Side-chain replacements in a minibinder against a bacterial DUF6884 domain-containing protein

The starting design was a 74-residue helical minibinder, sitting against a largely helical face of a bacterial DUF6884 domain-containing protein. All structures and changes in binding here were predicted by computation, and none was measured.

Target sequence: MKAHGGAGQDATGTGPPQSSSVFLVSCVSQKRSARSKARDLYISPWFVKAHGYIERTGMPWFILSAQYGLLEPDAEVEPYERTLNTMAVAQRREWARRVLEQLEPRLASVQQIVLLAGMRYREFLVPRLSAVCRVEVPLEGLGIGKQLHWFDIHAGVRP

Starting binder: MNLTREQRKLAGFFLMVTFPGEELNEEIIDEIVKKIAKRHGFSEETTKEVKELILRYAKDPEFAEKLKEELRRR

Below, residues numbered up to 74 are the binder's, and those from 93 upward are the target's. Phe13 and Met16, on the binder's first helix, lay against a patch including Leu107 and Val132. In the following loop, the Thr18 backbone hydrogen-bonded to Arg128, Phe19 rested among Arg93, Arg97, Leu100 and Arg128, and Glu22 formed a salt bridge with Arg97. Ile36, Arg39 and His40 on the second helix surrounded Glu104, while the terminal Arg74 reached the Ala131 backbone. Each mutant was made from, and compared with, the best design so far, called the baseline.

According to the structural model, Lys9→Arg with Asn25→Thr increased binding. Lys9, on the first helix, had only grazed the target, whereas arginine hydrogen-bonded to the backbone of Leu107, Ala108, Val110 and Val132. Its guanidinium group can serve several carbonyls at once, a likely source of the gain, since loop position 25 made no lasting contact either way. Both replacements entered the baseline.

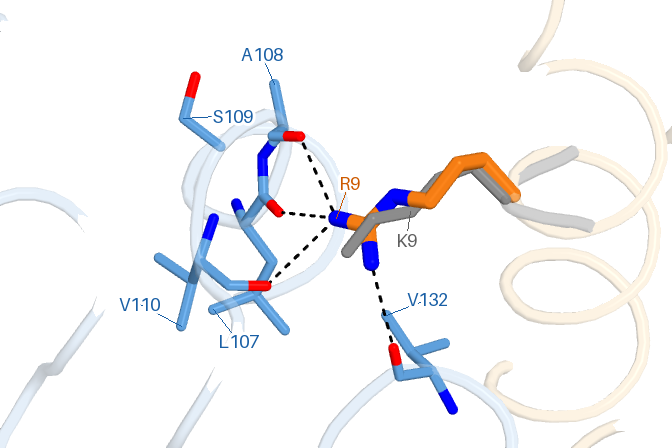
Lys9→Arg beside Leu107, Ala108, Val110 and Val132, with the old side chain gray, the new one orange and target residues blue. Each close-up shows one of several predicted models, with close polar atoms joined by dashes; the text follows the consensus of the predictions, so the two can differ.

The Leu15→Trp, Phe19→Ala mutant looked like a far worse binder in the prediction. Position 15, on the first helix, kept its backbone hydrogen bond to Arg128, but Ala19 hardly reached the surface the phenyl ring had covered. Lost packing was a plausible cause, though the bulky tryptophan may have contributed.

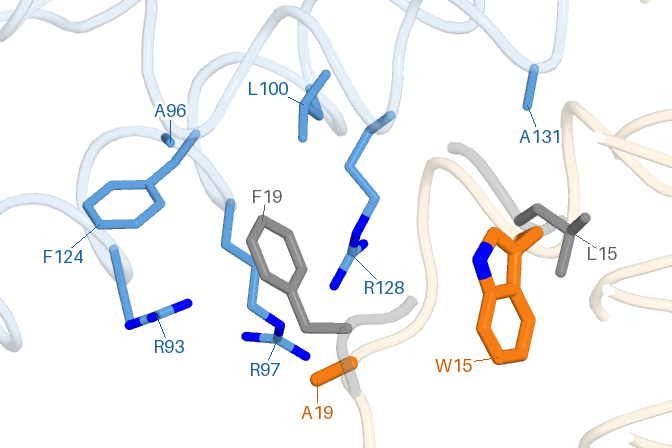
Phe19→Ala and Leu15→Trp near Arg93, Arg97, Leu100 and Arg128.

Predicted binding after Thr18→Trp and Phe19→Glu was, tentatively, unchanged. Trp18 preserved the backbone bond to Arg128. Glu19 gave up Arg93 and Leu100 but still touched Arg97 and formed a salt bridge with Arg128, so charge pairing may have made up for lost packing. The baseline stayed.

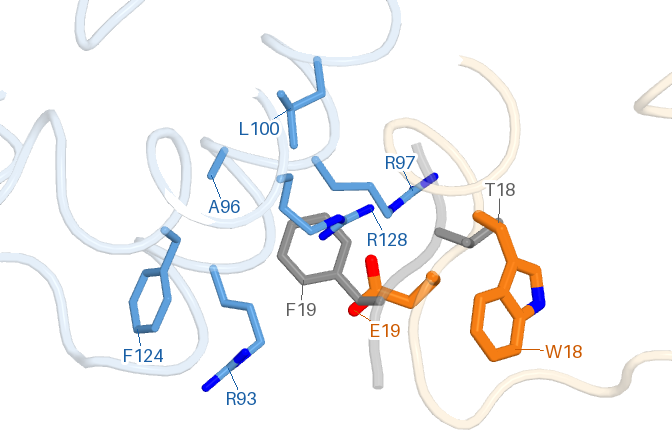
Phe19→Glu and Thr18→Trp near Arg97, Leu100 and Arg128.

In the model, Arg9→His with Arg74→Leu sharply decreased binding. The shorter histidine lost all of Arg9's hydrogen bonds to the target, and Leu74 touched Cys133 instead of Val132. Either replacement could have been responsible.

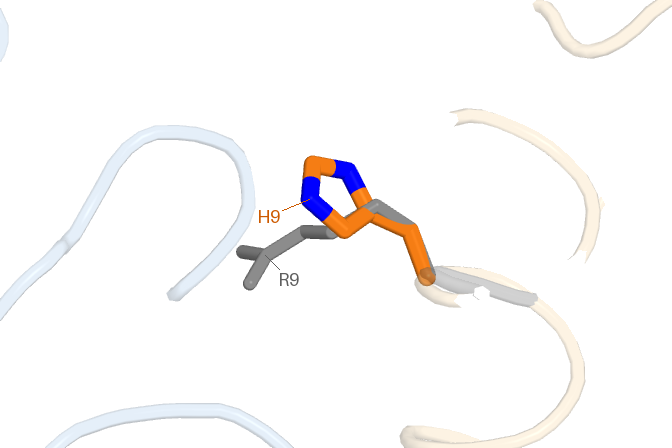
Arg9→His, with the old binder overlaid on the new pose and no target residue near enough to draw.

The Glu22→Asp, Arg39→Ser mutant looked like a better binder computationally. Asp22 kept the salt bridge to Arg97. Ser39 surrendered the one to Glu104, while His40 gained a hydrogen bond to that residue's backbone. Perhaps the smaller neighbor let His40 settle in, though the replacements were not tested separately. This became the baseline.

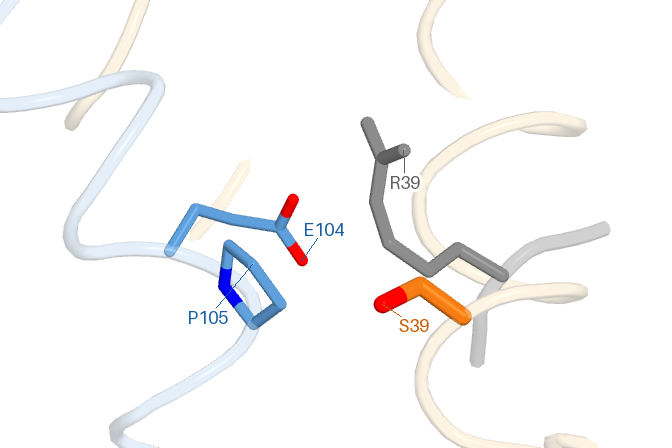
Arg39→Ser beside Glu104 and Pro105.

Modelled binding after Arg9→Ser and Phe19→Tyr was reduced. Ser9 fell out of contact, and Tyr19 kept Arg97 and Arg128 but lost Arg93, Ala96 and Leu100. The added hydroxyl may have suited that partly nonpolar spot poorly.

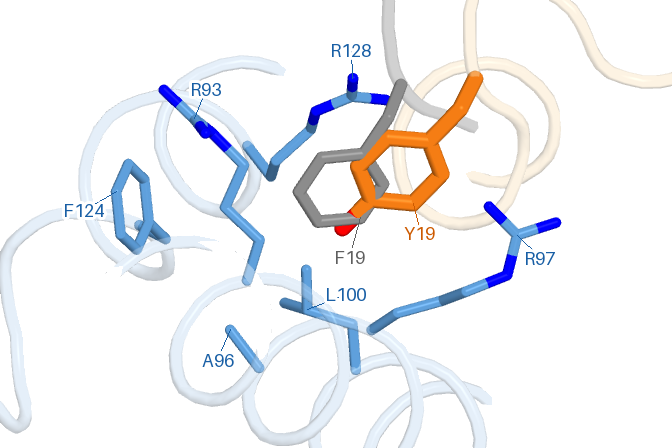
Phe19→Tyr near Arg93, Ala96, Arg97, Leu100 and Arg128.

The model had Arg9→Tyr with Phe13→Ile decreasing binding greatly. Tyr9 lay against Leu107 and Ala108 but hydrogen-bonded only to the latter. Ile13 touched the same residues as phenylalanine, while Ile36 and His40 each lost an interaction with Glu104. The smaller, branched side chain may have seated the binder differently.

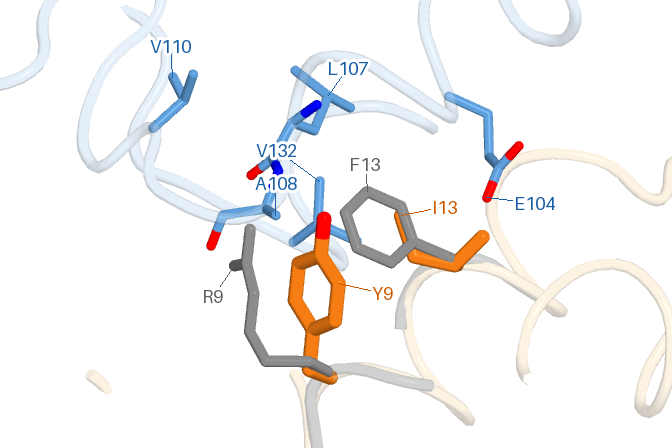
Arg9→Tyr and Phe13→Ile near Glu104, Leu107, Ala108 and Val132.

The Gly12→Asp, Asp22→Glu mutant was predicted to be a much worse binder. Glu22 still paired with Arg97, as in earlier baselines, which put suspicion on Asp12. It placed a charge on the first helix near the nonpolar Ala131 and Val132. Meanwhile Arg9 lost its bonds to Leu107 and Ala108, and Met16 lost Leu129.

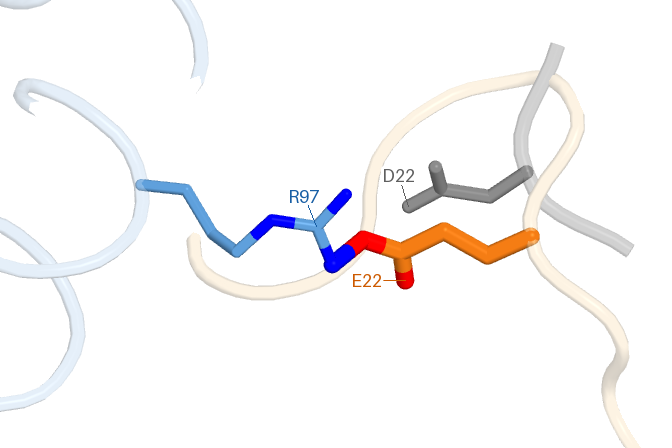
Asp22→Glu beside Arg97.

Computed binding after Arg9→Ser and Ser39→Thr appeared unchanged, and the baseline stayed. Ser9 again lost the backbone bonds, but Thr39 and His40 now leaned on Pro105. Either that compensated, or Arg9 mattered less than its contacts suggested and Tyr19 had caused much of the earlier serine mutant's decline.

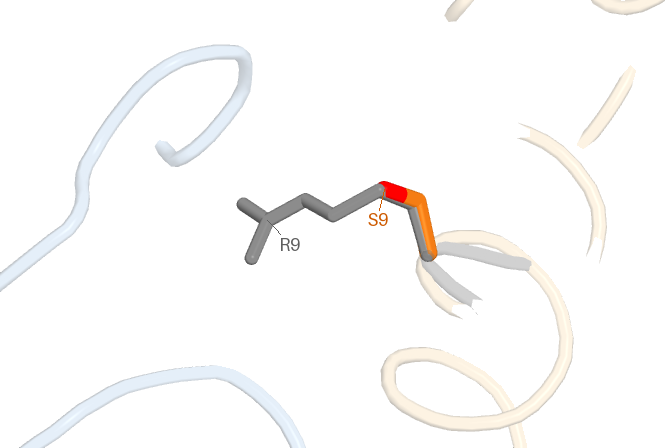
Arg9→Ser, with the old binder overlaid on the new pose and no target residue near enough to draw.

According to the prediction, Asp22→Ala with Leu71→Met strongly decreased binding. Alanine could not pair with Arg97, while Met71, on the fourth helix, only skimmed the target, much as leucine had. The missing salt bridge was the likelier cause.

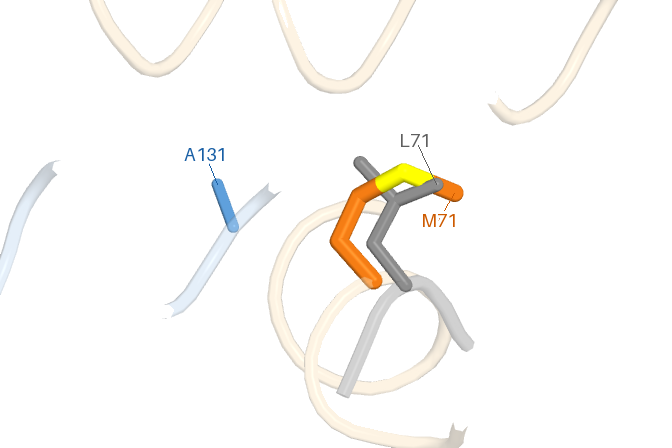
Leu71→Met beside Ala131.

The Val17→Ala, His40→Tyr mutant looked like a worse binder in the model. Ala17, on the first helix, lost valine's contact with Glu101 and Glu104. Tyr40 still hydrogen-bonded to the Glu104 side chain but not its backbone, and Ile36 came away too, suggesting a looser fit around that glutamate.

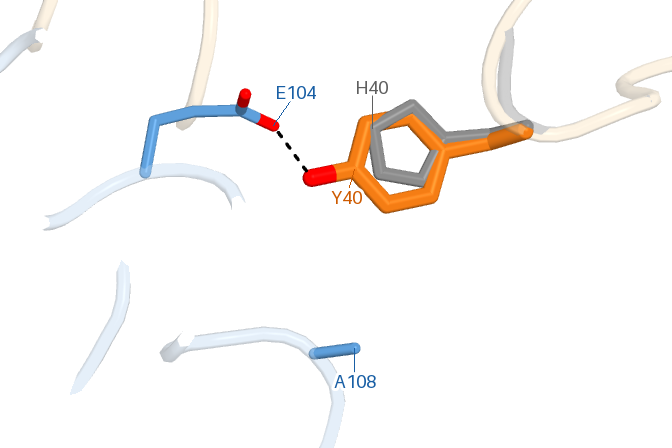
His40→Tyr near Glu104 and Ala108, with the old binder overlaid on the new pose.

Predicted binding after Val17→Gly and Phe19→Tyr was greatly reduced. Glycine also lost Glu101 and Glu104, and it tends to destabilize helices. Tyr19 again missed Arg93, Ala96 and Leu100, so both replacements probably thinned the packing.

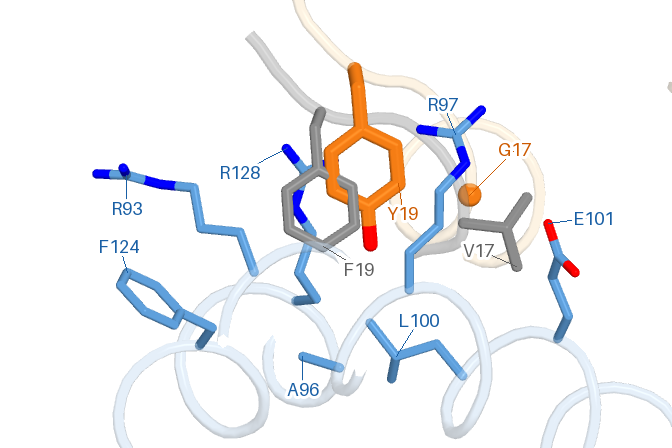
Phe19→Tyr and Val17→Gly near Arg97, Leu100, Glu101 and Arg128.

In the structural model, Ile36→Tyr with His40→Phe decreased binding severely. Tyr36 still touched Glu104, but Phe40 could not hydrogen-bond to it. Contacts from Met16, Val17 and Thr18 also disappeared, as though the larger rings had shifted the interface.

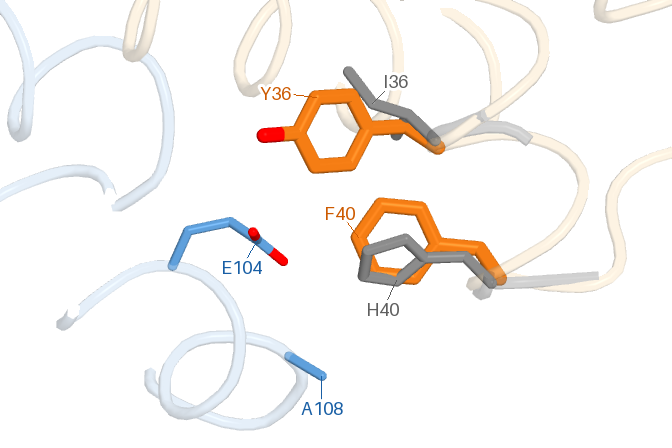
His40→Phe and Ile36→Tyr near Glu104 and Ala108, with the old binder overlaid on the new pose.

The Ser39→Gly, His40→Phe mutant looked like a worse binder computationally. Gly39 lost serine's marginal contact. Phe40 lay against Glu104, Pro105 and Ala108, but that packing apparently could not replace histidine's hydrogen bonds.

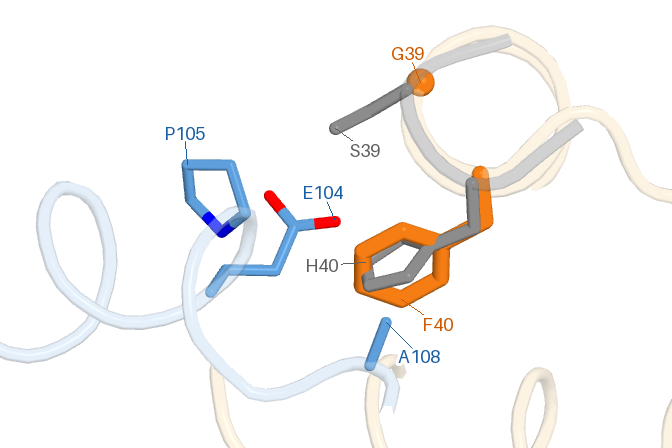
His40→Phe and Ser39→Gly near Glu104, Pro105 and Ala108.

Modelled binding after Leu15→Val and Ile54→Ala was improved. Leu15 had only brushed the target in this baseline, whereas Val15 nestled against Ala131 and bonded through its backbone to Arg128. Leu71 and Arg72 also settled onto Ala131 and Ser130. The shorter side chain may have allowed a closer approach, although position 54, on the third helix away from the target, could have acted through the fold. Both were carried forward.

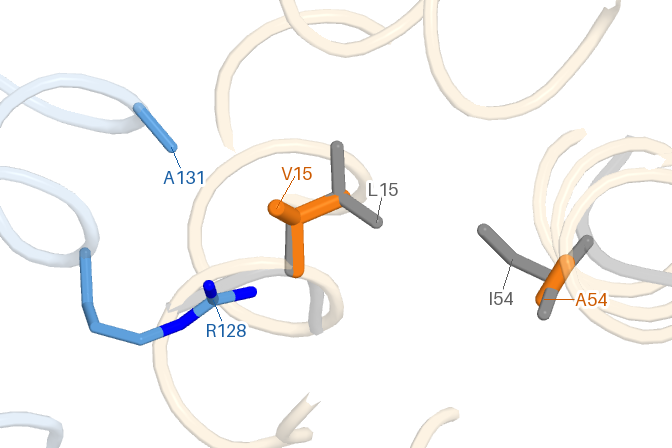
Leu15→Val and Ile54→Ala, shown with Arg128 and Ala131.

The model indicated that Thr18→Ser with Leu71→Glu drastically decreased binding. It could not place the binder reliably, leaving no contacts to interpret. Putting a charge where leucine had met Ala131 was one possible cause.

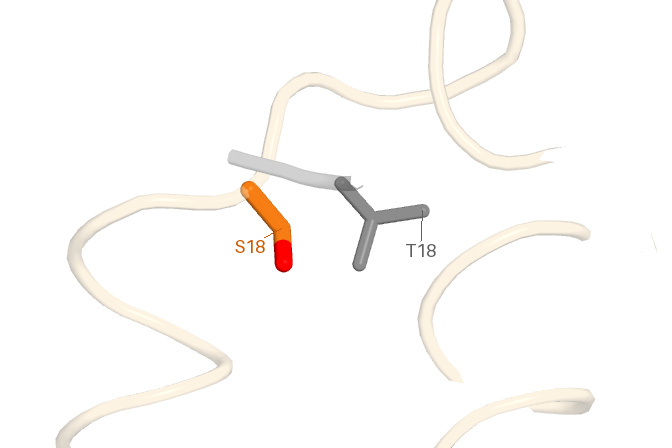
Thr18→Ser, with no target residue near enough to draw.

The Pro20→Asp, Arg74→Ile mutant was predicted to be a worse binder. Ile74 lost arginine's hydrogen bonds to the Ala131 and Val132 backbone, along with its packing. Asp20 gave up only a faint contact with Arg128, though removing proline may also have loosened the loop.

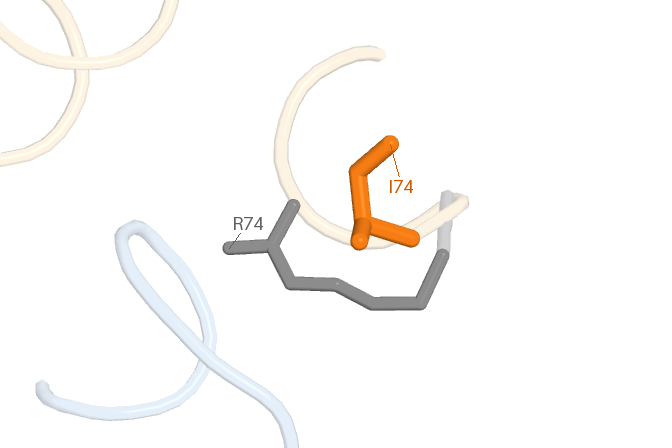
Arg74→Ile, with the old binder overlaid on the new pose and no target residue near enough to draw.

Computed binding after Arg5→Lys and Phe19→Met seemed unchanged, so neither was kept. Position 5, early in the first helix, stayed clear of the target. Met19 missed Leu100 but still lay along Arg93, Arg97 and Arg128, suggesting that a flexible nonpolar chain could stand in for the ring.

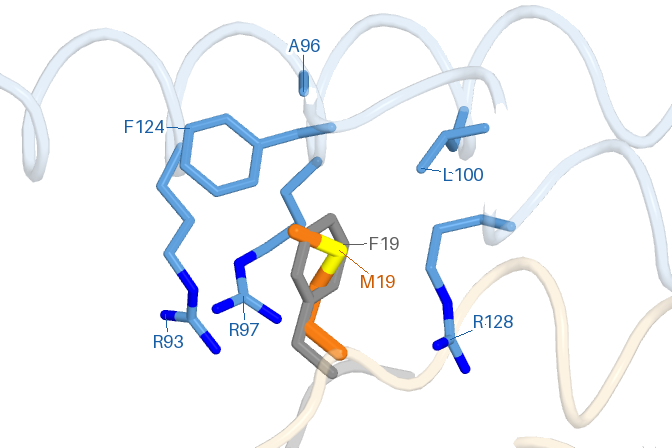
Phe19→Met near Arg93, Arg97, Leu100 and Arg128.

The best design carried Lys9→Arg, Leu15→Val, Glu22→Asp, Asn25→Thr, Arg39→Ser and Ile54→Ala. It was predicted to bind far better than the start, with a confidently modelled interface.

Final binder: MNLTREQRRLAGFFVMVTFPGDELTEEIIDEIVKKIAKSHGFSEETTKEVKELALRYAKDPEFAEKLKEELRRR

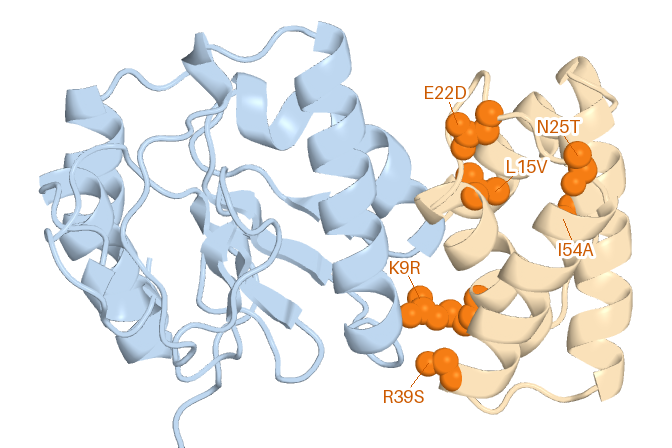
The final complex, with the target pale blue, the binder pale orange and side chains that differ from the start as orange spheres.

Because replacements came in pairs, the lessons for single positions were inferences. The predictions favored a nonpolar center of Phe13, Met16 (never varied) and Val17 over the target's Leu100, Glu104, Leu107 and Val132, with compact Gly12 and Val15 and nonpolar Leu71 near Ala131. Toward the target's arginines, they favored an acid at 22 and phenylalanine at 19, where methionine or glutamate also seemed tolerable. Around Glu104, they favored hydrogen-bonding His40, Ile36 and a small serine or threonine at 39. Arginines at 9 and 74 suited the target's exposed backbone, although Arg9 was dispensable in one pairing. The choices to avoid, going by the predictions, were acids at 12 or 71, alanine or glycine at 17, alanine or tyrosine at 19, phenylalanine or tyrosine at 40, and removing the charge at 22 or 74.